A nanobody against a calcium-binding protein from Betaproteobacteria bacterium

A threonine on one of the target's helices marks this site, where the starting nanobody both hydrogen-bonds to it and packs against it. The target is a calcium-binding protein from Betaproteobacteria bacterium, and the surrounding surface mixes nonpolar side chains near its N-terminus with scattered charges. Every structure and binding outcome here comes from computation, and none from experiment.

Target sequence: MQGLLEEMQQCKSVKACIDFALTDAYGEYEHASAWLTCIETMFGRFDRVRLMGEQVALQGFNLENELTVVVVCRKGKRRACIALDSVEFPDITPIEARWLKAWRKSSRGVA

Starting nanobody: QVQLVETGGGSVQAGDSLTLSCAASERISDFLRLGWYRQVPGKEREPVAALRVLYGKTNYADSVEGRFTISRDNAKNTMYLRMSSLKPEDTAVYYCAARKPVRGPYAKIYWGQGTQVTVSS

Computed backbone of the complex, before any changes:
Amino acid sequence: MQGLLEEMQQCKSVKACIDFALTDAYGEYEHASAWLTCIETMFGRFDRVRLMGEQVALQGFNLENELTVVVVCRKGKRRACIALDSVEFPDITPIEARWLKAWRKSSRGVA
Amino acid sequence: QVQLVETGGGSVQAGDSLTLSCAASERISDFLRLGWYRQVPGKEREPVAALRVLYGKTNYADSVEGRFTISRDNAKNTMYLRMSSLKPEDTAVYYCAARKPVRGPYAKIYWGQGTQVTVSS
Repeated sequence: MQGLLEEMQQCKSVKACIDFALTDAYGEYEHASAWLTCIETMFGRFDRVRLMGEQVALQGFNLENELTVVVVCRKGKRRACIALDSVEFPDITPIEARWLKAWRKSSRGVA
Repeated sequence: QVQLVETGGGSVQAGDSLTLSCAASERISDFLRLGWYRQVPGKEREPVAALRVLYGKTNYADSVEGRFTISRDNAKNTMYLRMSSLKPEDTAVYYCAARKPVRGPYAKIYWGQGTQVTVSS
């Protein structure tokens, strides 16, 4: 349903996004799981992303090794899991950009 | 807790169709993602089909695309996997799965107990 997405859209700063995402999450594995949920919720609307300048089909999101948020991409019959930071989402909104910035800051340990 | 119960498994011949059902104890329109997985003994469980509920988007494994369809009936709190043109390599235990849209570490994947599908040549 829209409840989680609406709550995420109410986060008006990078800090608020991080605090919201990591509520009751302790340690790197819980942080990764928490971020996967938020990223999938907000960025699940996209059908395609850009990877190295090419458009590829977005098929979903996952965790690699339980720690790394990845985007599942397809071009033709080829499927690959690509690090979230390596894809570009076309025409993202300012709120979506804030959430990506929050994820990057949290993942780099600068939260 | 979310409970998921699969039904509809069984033995069929190659080329047959079969529909699996997964009844949920909560409203399936409230989940983030619904899905079907399968596992052959001695191998890792693999994704088969997924439905991103909020956006209505579906995704399938290459091996089943064009033959399998994930769907749902919100009124019955049930998701389905319609399997057609079944092949012996589709033989596996099929699991339904669901992921709730809650923040923090509470967003786990809930699993059913599985239903056996056996396809004879």

Numbering runs sequentially along each chain, with no antibody scheme. The binder's CDR3 covers that threonine, Thr37, while CDR1 meets target Glu40 and Thr41, CDR2 reaches the N-terminus and the stretch around target Gly44, and two framework acids pair with target Arg74. Each mutant is made from and compared with the current lead, initially the starting design.

1. Leu54Ser replaces a CDR2 leucine that rests against target Met1, Gln2 and Leu5. If this substitution is applied, binding is predicted to go down. The mutant has no reliable pose, so its contacts are unknown, but serine is probably too small and polar to cover this largely nonpolar patch.

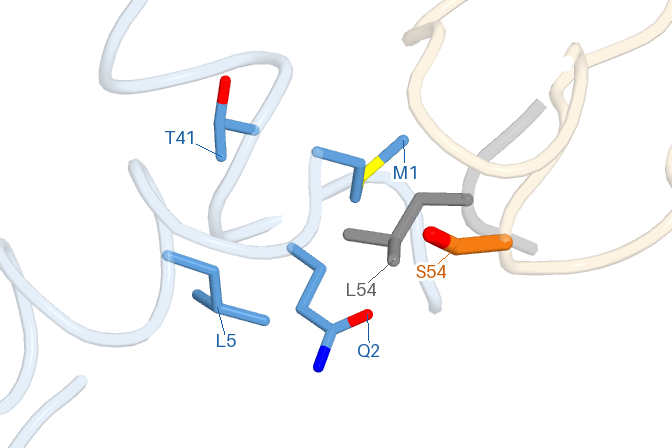
Leu54Ser is shown with the old side chain in gray, the new one in orange, and target Met1, Gln2, Leu5 and Thr41 in blue. Only one of the repeated predictions is pictured each time, with dashes for its possible hydrogen bonds; a bond that most other predictions lack is treated as absent in the text.

2. Tyr55Glu changes a CDR2 tyrosine that hydrogen-bonds to the backbone of target Thr41 and lies against Gly44 and Arg45. Here's the takeaway: predicted binding deteriorates sharply. No dependable placement emerges. Losing the ring and its hydroxyl is a likely cause, perhaps compounded by bringing a negative charge near target Glu40.

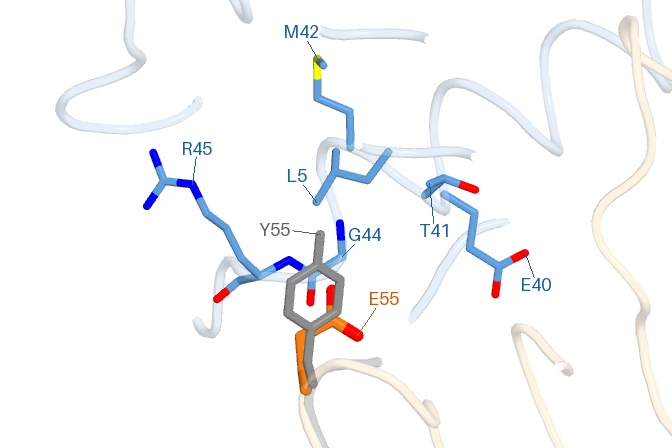
Tyr55Glu is laid onto the earlier design's pose, beside target Glu40, Thr41, Gly44 and Arg45.

3. Leu54Asn puts an amide in place of the leucine covering target Met1, Gln2 and Leu5. Edited this way, the binder is expected to bind less strongly, and its pose is uncertain. Asparagine is close to leucine in size yet fares like serine, which suggests that nonpolar character matters here.

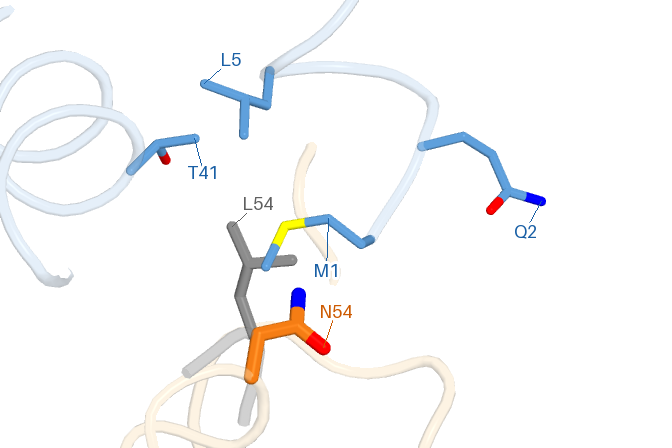
Leu54Asn appears with target Met1, Gln2, Leu5 and Thr41.

4. Asn59Leu alters a CDR2 residue that sits against the target's own Gln59, on a strand. With this substitution applied, modelled binding goes down. The leucine cannot be placed with confidence. The polar surroundings, including target Arg79, plausibly suit an amide better than a hydrocarbon of similar size.

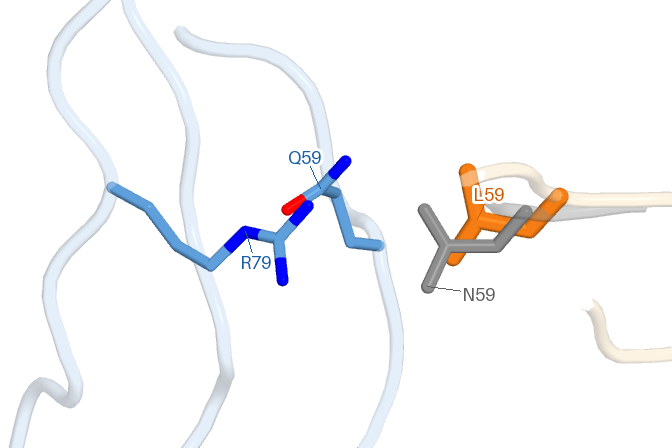
Binder substitution Asn59Leu is shown beside target Gln59 and Arg79.

5. Pro101Leu exchanges a CDR3 proline that touches target Leu4. The takeaway is that predicted binding holds about steady, so the current lead keeps proline. Leucine reaches both Met1 and Leu4 of the target, but binder Arg99 loses its contact with target Leu36 and its hydrogen bond to Thr37. The local gain may be cancelled by this shift elsewhere in the loop.

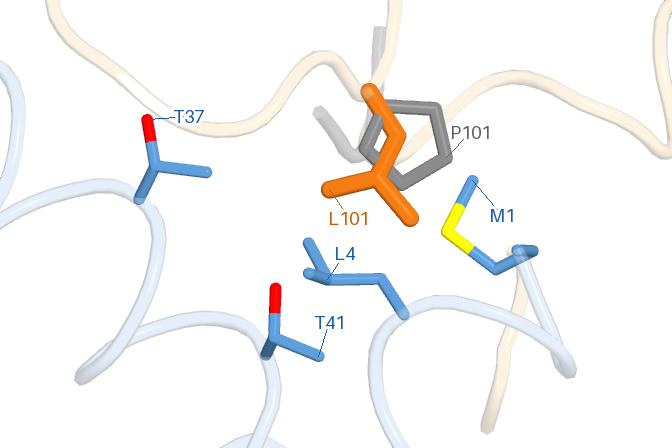
Pro101Leu is drawn with target Met1, Leu4, Thr37 and Thr41.

6. Tyr55His sets a smaller ring where tyrosine bonds to the target's Thr41 backbone and covers Gly44 and Arg45. So edited, the binder is predicted to hold the target less strongly. Its geometry is unresolved, but histidine may be too short to supply both the packing and the hydrogen bond.

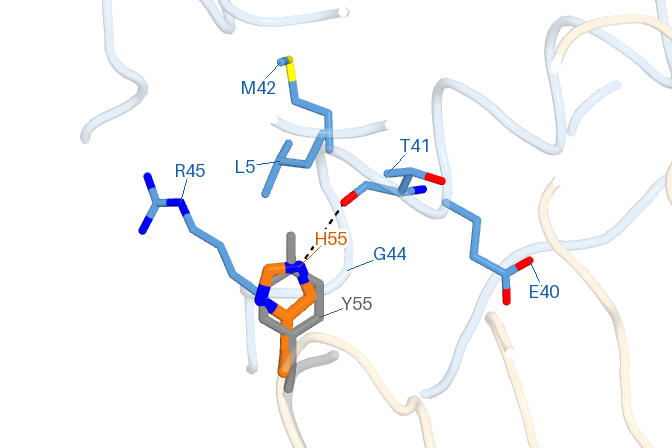
Tyr55His is seen against target Thr41, Gly44 and Arg45.

7. Tyr106Trp enlarges a CDR3 aromatic residue that only grazes target Asp24. If this change is made, binding is expected to drop. There is no trustworthy model of the new interface, and the tyrosine's marginal contact does not explain the loss.

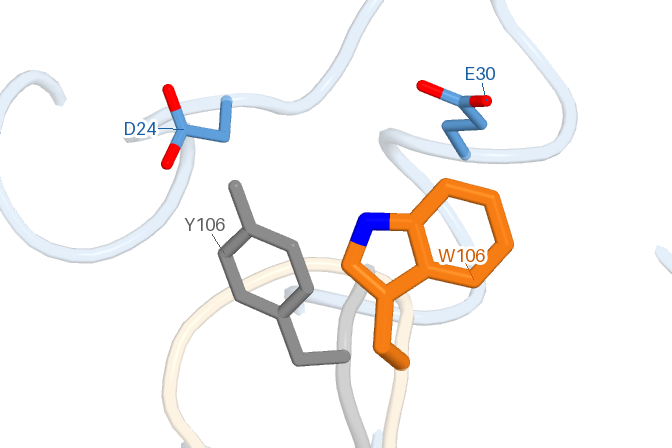
Tyr106Trp is shown near target Asp24 and Glu30.

8. Arg103Trp replaces a CDR3 arginine lying along target Phe20 and Thr23. Here's the takeaway for this mutant: computed binding deteriorates. With no settled pose to inspect, one possibility is that a rigid indole cannot fit where the slender, flexible arginine does, even with an aromatic neighbour available.

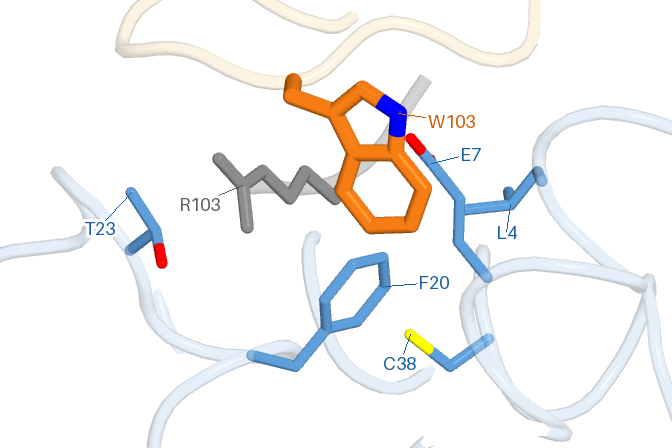
Arg103Trp is overlaid on the earlier design's pose, with target Leu4, Phe20 and Thr23.

9. Val102Pro changes a CDR3 valine in only light contact with target Leu4 and Thr37. With this substitution, the binder is predicted to bind far less strongly, and its placement becomes unreliable. Such faint contacts hardly account for the effect. Proline restricts the backbone and removes its amide hydrogen, so directly after binder Pro101 it may distort the loop.

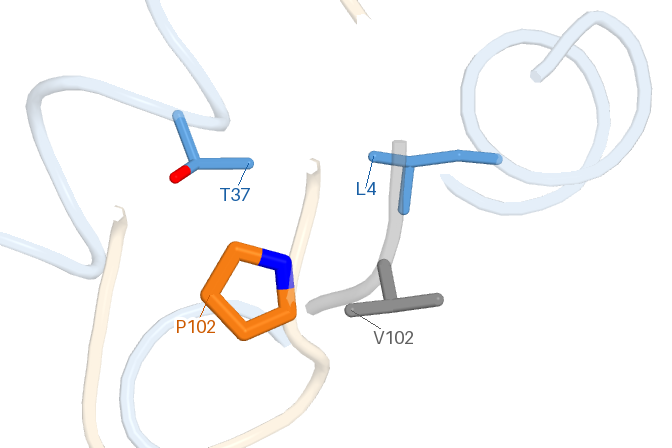
Val102Pro appears beside target Leu4 and Thr37.

10. Lys57Asn shortens a CDR2 lysine that leans on target Arg45 and forms a salt bridge with Asp47. If it is applied, predicted binding goes down. The new contacts cannot be assigned, but asparagine has neither the charge nor the reach for that bridge, which probably explains the decline.

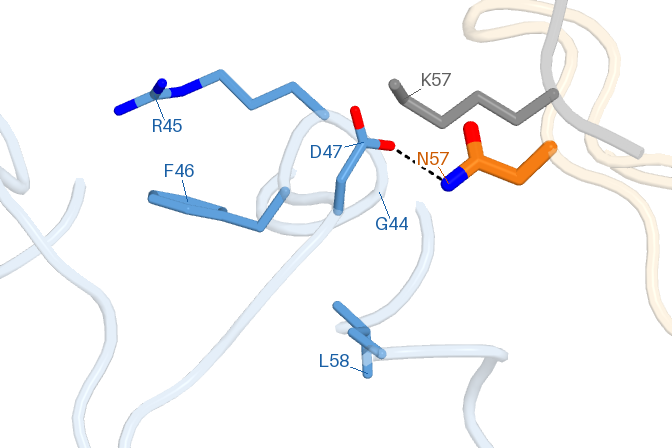
Lys57Asn is drawn with target Gly44, Arg45, Phe46 and Asp47.

11. Asn59Gly removes the binder side chain that meets target Gln59. The upshot is that modelled binding deteriorates, with no well-defined pose. Taken with the leucine result, this suggests that the amide itself is useful, although glycine could also loosen the binder's backbone.

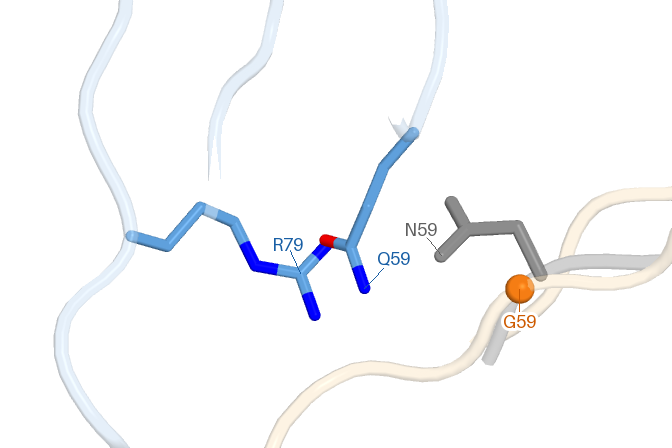
Binder substitution Asn59Gly appears with target Gln59 and Arg79.

12. Tyr55Lys puts a flexible, positive side chain in place of the ring that contacts target Thr41, Gly44 and Arg45. Changed this way, the binder is expected to bind less strongly. No convincing arrangement is found. Acidic, basic and smaller aromatic replacements all fall short, pointing to tyrosine's combination of a broad face and a distal hydroxyl.

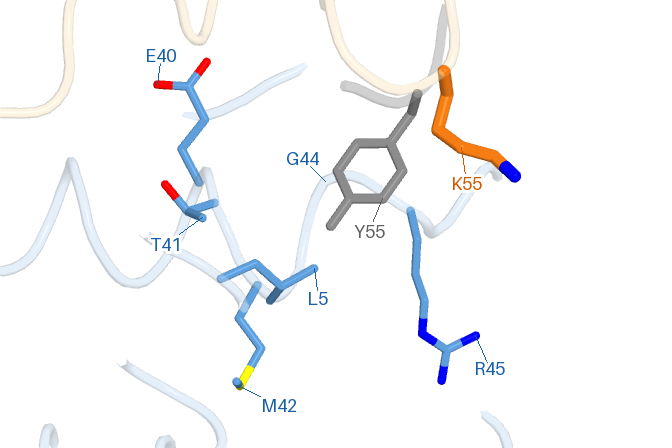
Tyr55Lys is laid onto the earlier design's pose, near target Thr41, Gly44 and Arg45.

13. Leu32Lys adds a charge in CDR1, where leucine nestles against target Glu40 and Thr41. With it in place, binding is predicted to go down, and the starting design remains the current lead. The pose is too uncertain to interpret. Any pairing with target Glu40 may fail to repay the lost packing and the cost of drawing lysine out of water.

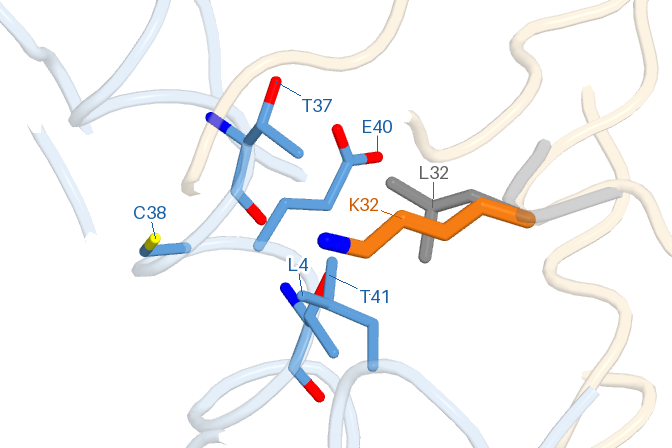
Leu32Lys is overlaid on the earlier design's pose, with target Thr37, Glu40 and Thr41.

14. Arg52Asn shortens a CDR2 arginine that hydrogen-bonds to the backbone of target Gly44. Here's the takeaway: predicted binding improves, and this mutant becomes the current lead. Asn52 itself only brushes target Glu40, but binder Lys57 gains hydrogen bonds to the target backbone at Gly44 and Phe46. In CDR3, Arg103 gains one to the backbone of target Phe20, while Pro105 loses contact with target Ala25 and Glu30. The benefit seems indirect, with the smaller residue perhaps leaving room for Lys57 to settle.

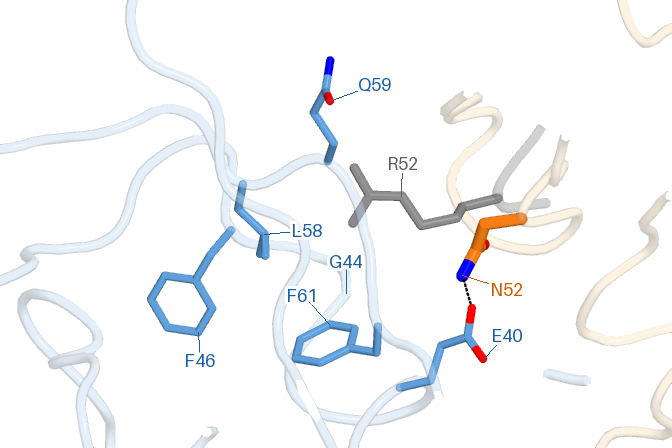
Arg52Asn is shown with target Glu40, Gly44, Phe46 and Phe61.

15. Ile109Thr alters a CDR3 residue that has no persistent contact with the target. If edited this way, the binder is predicted to bind more strongly, so the substitution joins Arg52Asn in the current lead. The threonine also stays off the target. Elsewhere, the backbone of binder Tyr60 gains a hydrogen bond to target Arg74, while binder Asp62 loses a salt bridge to target Arg79 and binder Pro101 leaves target Leu4. These mixed, remote changes do not clearly explain the gain.

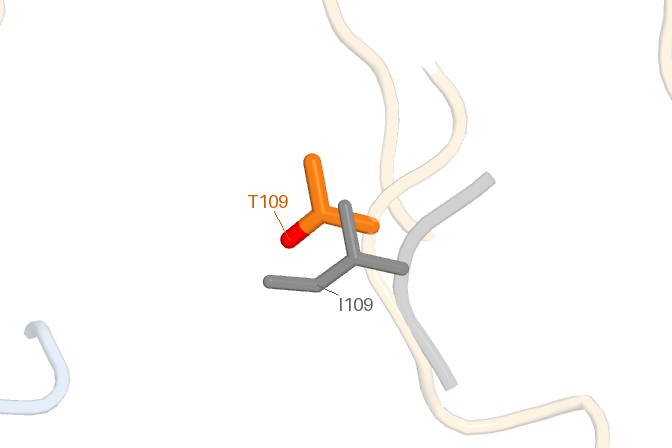
Ile109Thr is shown with no target residue close enough to draw.

16. Pro105Gln replaces a CDR3 proline that now rests only on target Asp24. If it is applied, predicted binding goes up by a large margin, and the current lead takes this substitution too. Gln105 fits among target Leu4, Phe20, Ala34, Thr37 and Cys38, hydrogen-bonds to the Phe20 backbone, and uses its own backbone to bond to Thr37. Binder Arg103 gives up target Phe20 in exchange for a hydrogen bond to the Asp24 backbone, packing against Tyr26 and a salt bridge with Glu30. Binder Leu32 loses contact with target Glu40. Removing proline probably lets the loop reseat, with glutamine long enough to fill a mostly nonpolar pocket and polar enough to satisfy a backbone group there.

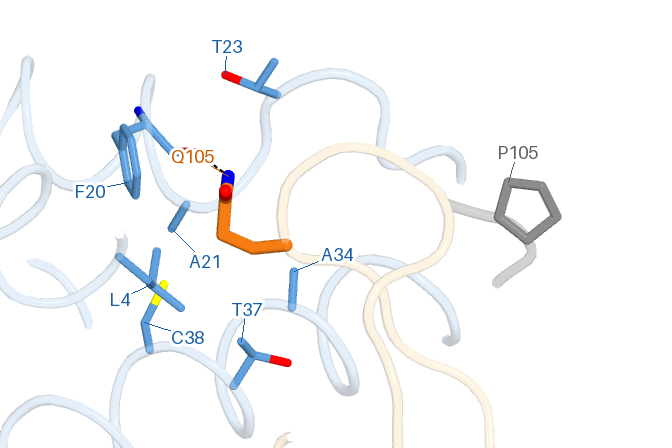
Pro105Gln is shown with the old binder laid onto the new pose, among target Leu4, Phe20, Ala34, Thr37 and Cys38.

17. Arg99Ser trims a CDR3 arginine that now hydrogen-bonds to target Ser33, at both side chain and backbone, and to Thr37, while lying across Leu36. The takeaway is that computed binding deteriorates, so arginine stays. Serine makes no lasting contact with the target and is presumably too short to reach this helix.

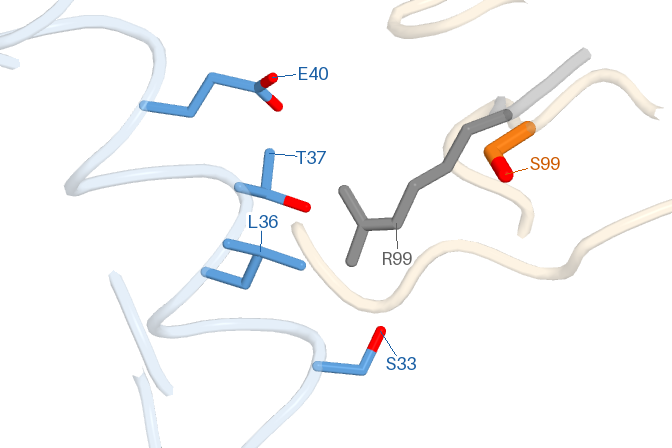
Arg99Ser is drawn with target Ser33, Leu36, Thr37 and Glu40.

18. Leu32Ile moves the branch point of the CDR1 leucine, which now touches target Met1 and Thr37. So edited, the binder is expected to bind about as strongly, and the current lead keeps leucine. Isoleucine retains both contacts and adds target Glu40. Set beside the earlier lysine result, this suggests that nonpolar bulk matters more here than exact shape.

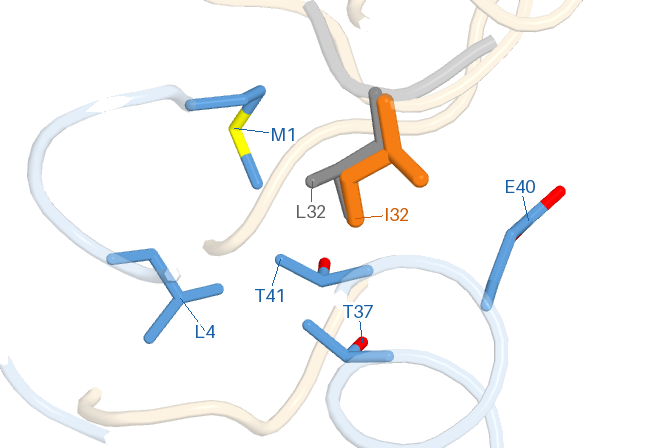
Leu32Ile appears beside target Met1, Thr37 and Glu40.

19. Lys57Tyr places a ring where the CDR2 lysine bonds to the target backbone at Gly44 and Phe46 and pairs with Asp47. If this substitution is applied, binding is predicted to go down, and it is not kept. Tyrosine lies against target Gly44 and Gly60 without those polar links, and binder Glu65 loses its salt bridge with target Arg74. As with asparagine, the likely deficit is the charged amine at the end of a long chain.

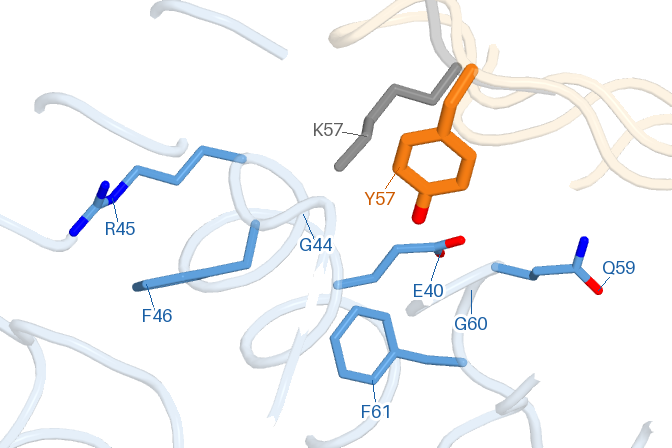
Lys57Tyr is shown with target Gly44, Phe46 and Gly60.

The best design overall is mutant 16, which carries Arg52Asn, Pro105Gln and Ile109Thr. Its predicted binding is far better than that of the starting nanobody, and its interface is modelled with confidence.

Final sequence: QVQLVETGGGSVQAGDSLTLSCAASERISDFLRLGWYRQVPGKEREPVAALNVLYGKTNYADSVEGRFTISRDNAKNTMYLRMSSLKPEDTAVYYCAARKPVRGQYAKTYWGQGTQVTVSS

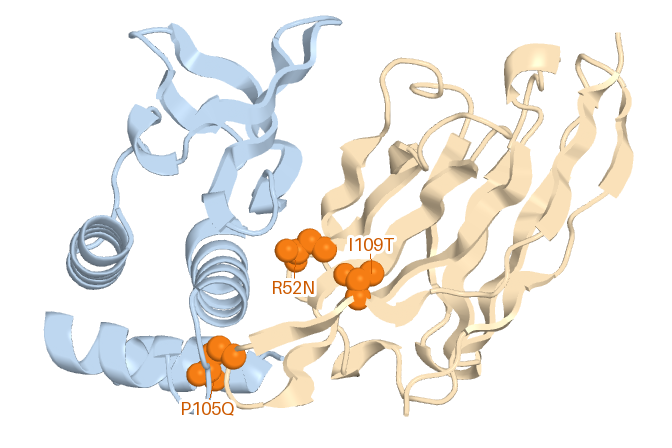
The whole final complex has the target in pale blue, the binder in pale orange, and the side chains that differ from the start as orange spheres.

The predictions favor a CDR3 that reaches into the target pocket lined by Leu4, Phe20, Ala34, Thr37 and Cys38. Glutamine at binder position 105 does this and brings the largest gain. Long arginines flank it, with Arg99 holding target Ser33 and Thr37, and Arg103 pairing with target Glu30. Threonine is preferred to isoleucine at binder position 109, for reasons that remain unclear.

In CDR2, the favored arrangement has nonpolar Leu54 on the target's N-terminus, Tyr55 offering a ring and hydroxyl around target Thr41 and Gly44, and a polar amide at binder position 59. Lys57 supplies the charge for target Asp47 and appears to do best with the shorter asparagine at binder position 52. In CDR1, position 32 accepts leucine or isoleucine. Salt bridges from binder Arg33 to target Glu40, and from binder Asp62 and Glu65 to target Arg74, round out the modelled interface, although no substitution tests them directly.

The predictions argue against polar replacements at binder position 54, lysine at 32, tryptophan at 103 or 106, and giving up Lys57, Asn59 or Arg99. They weigh most heavily against glutamate in place of Tyr55 and proline in place of Val102.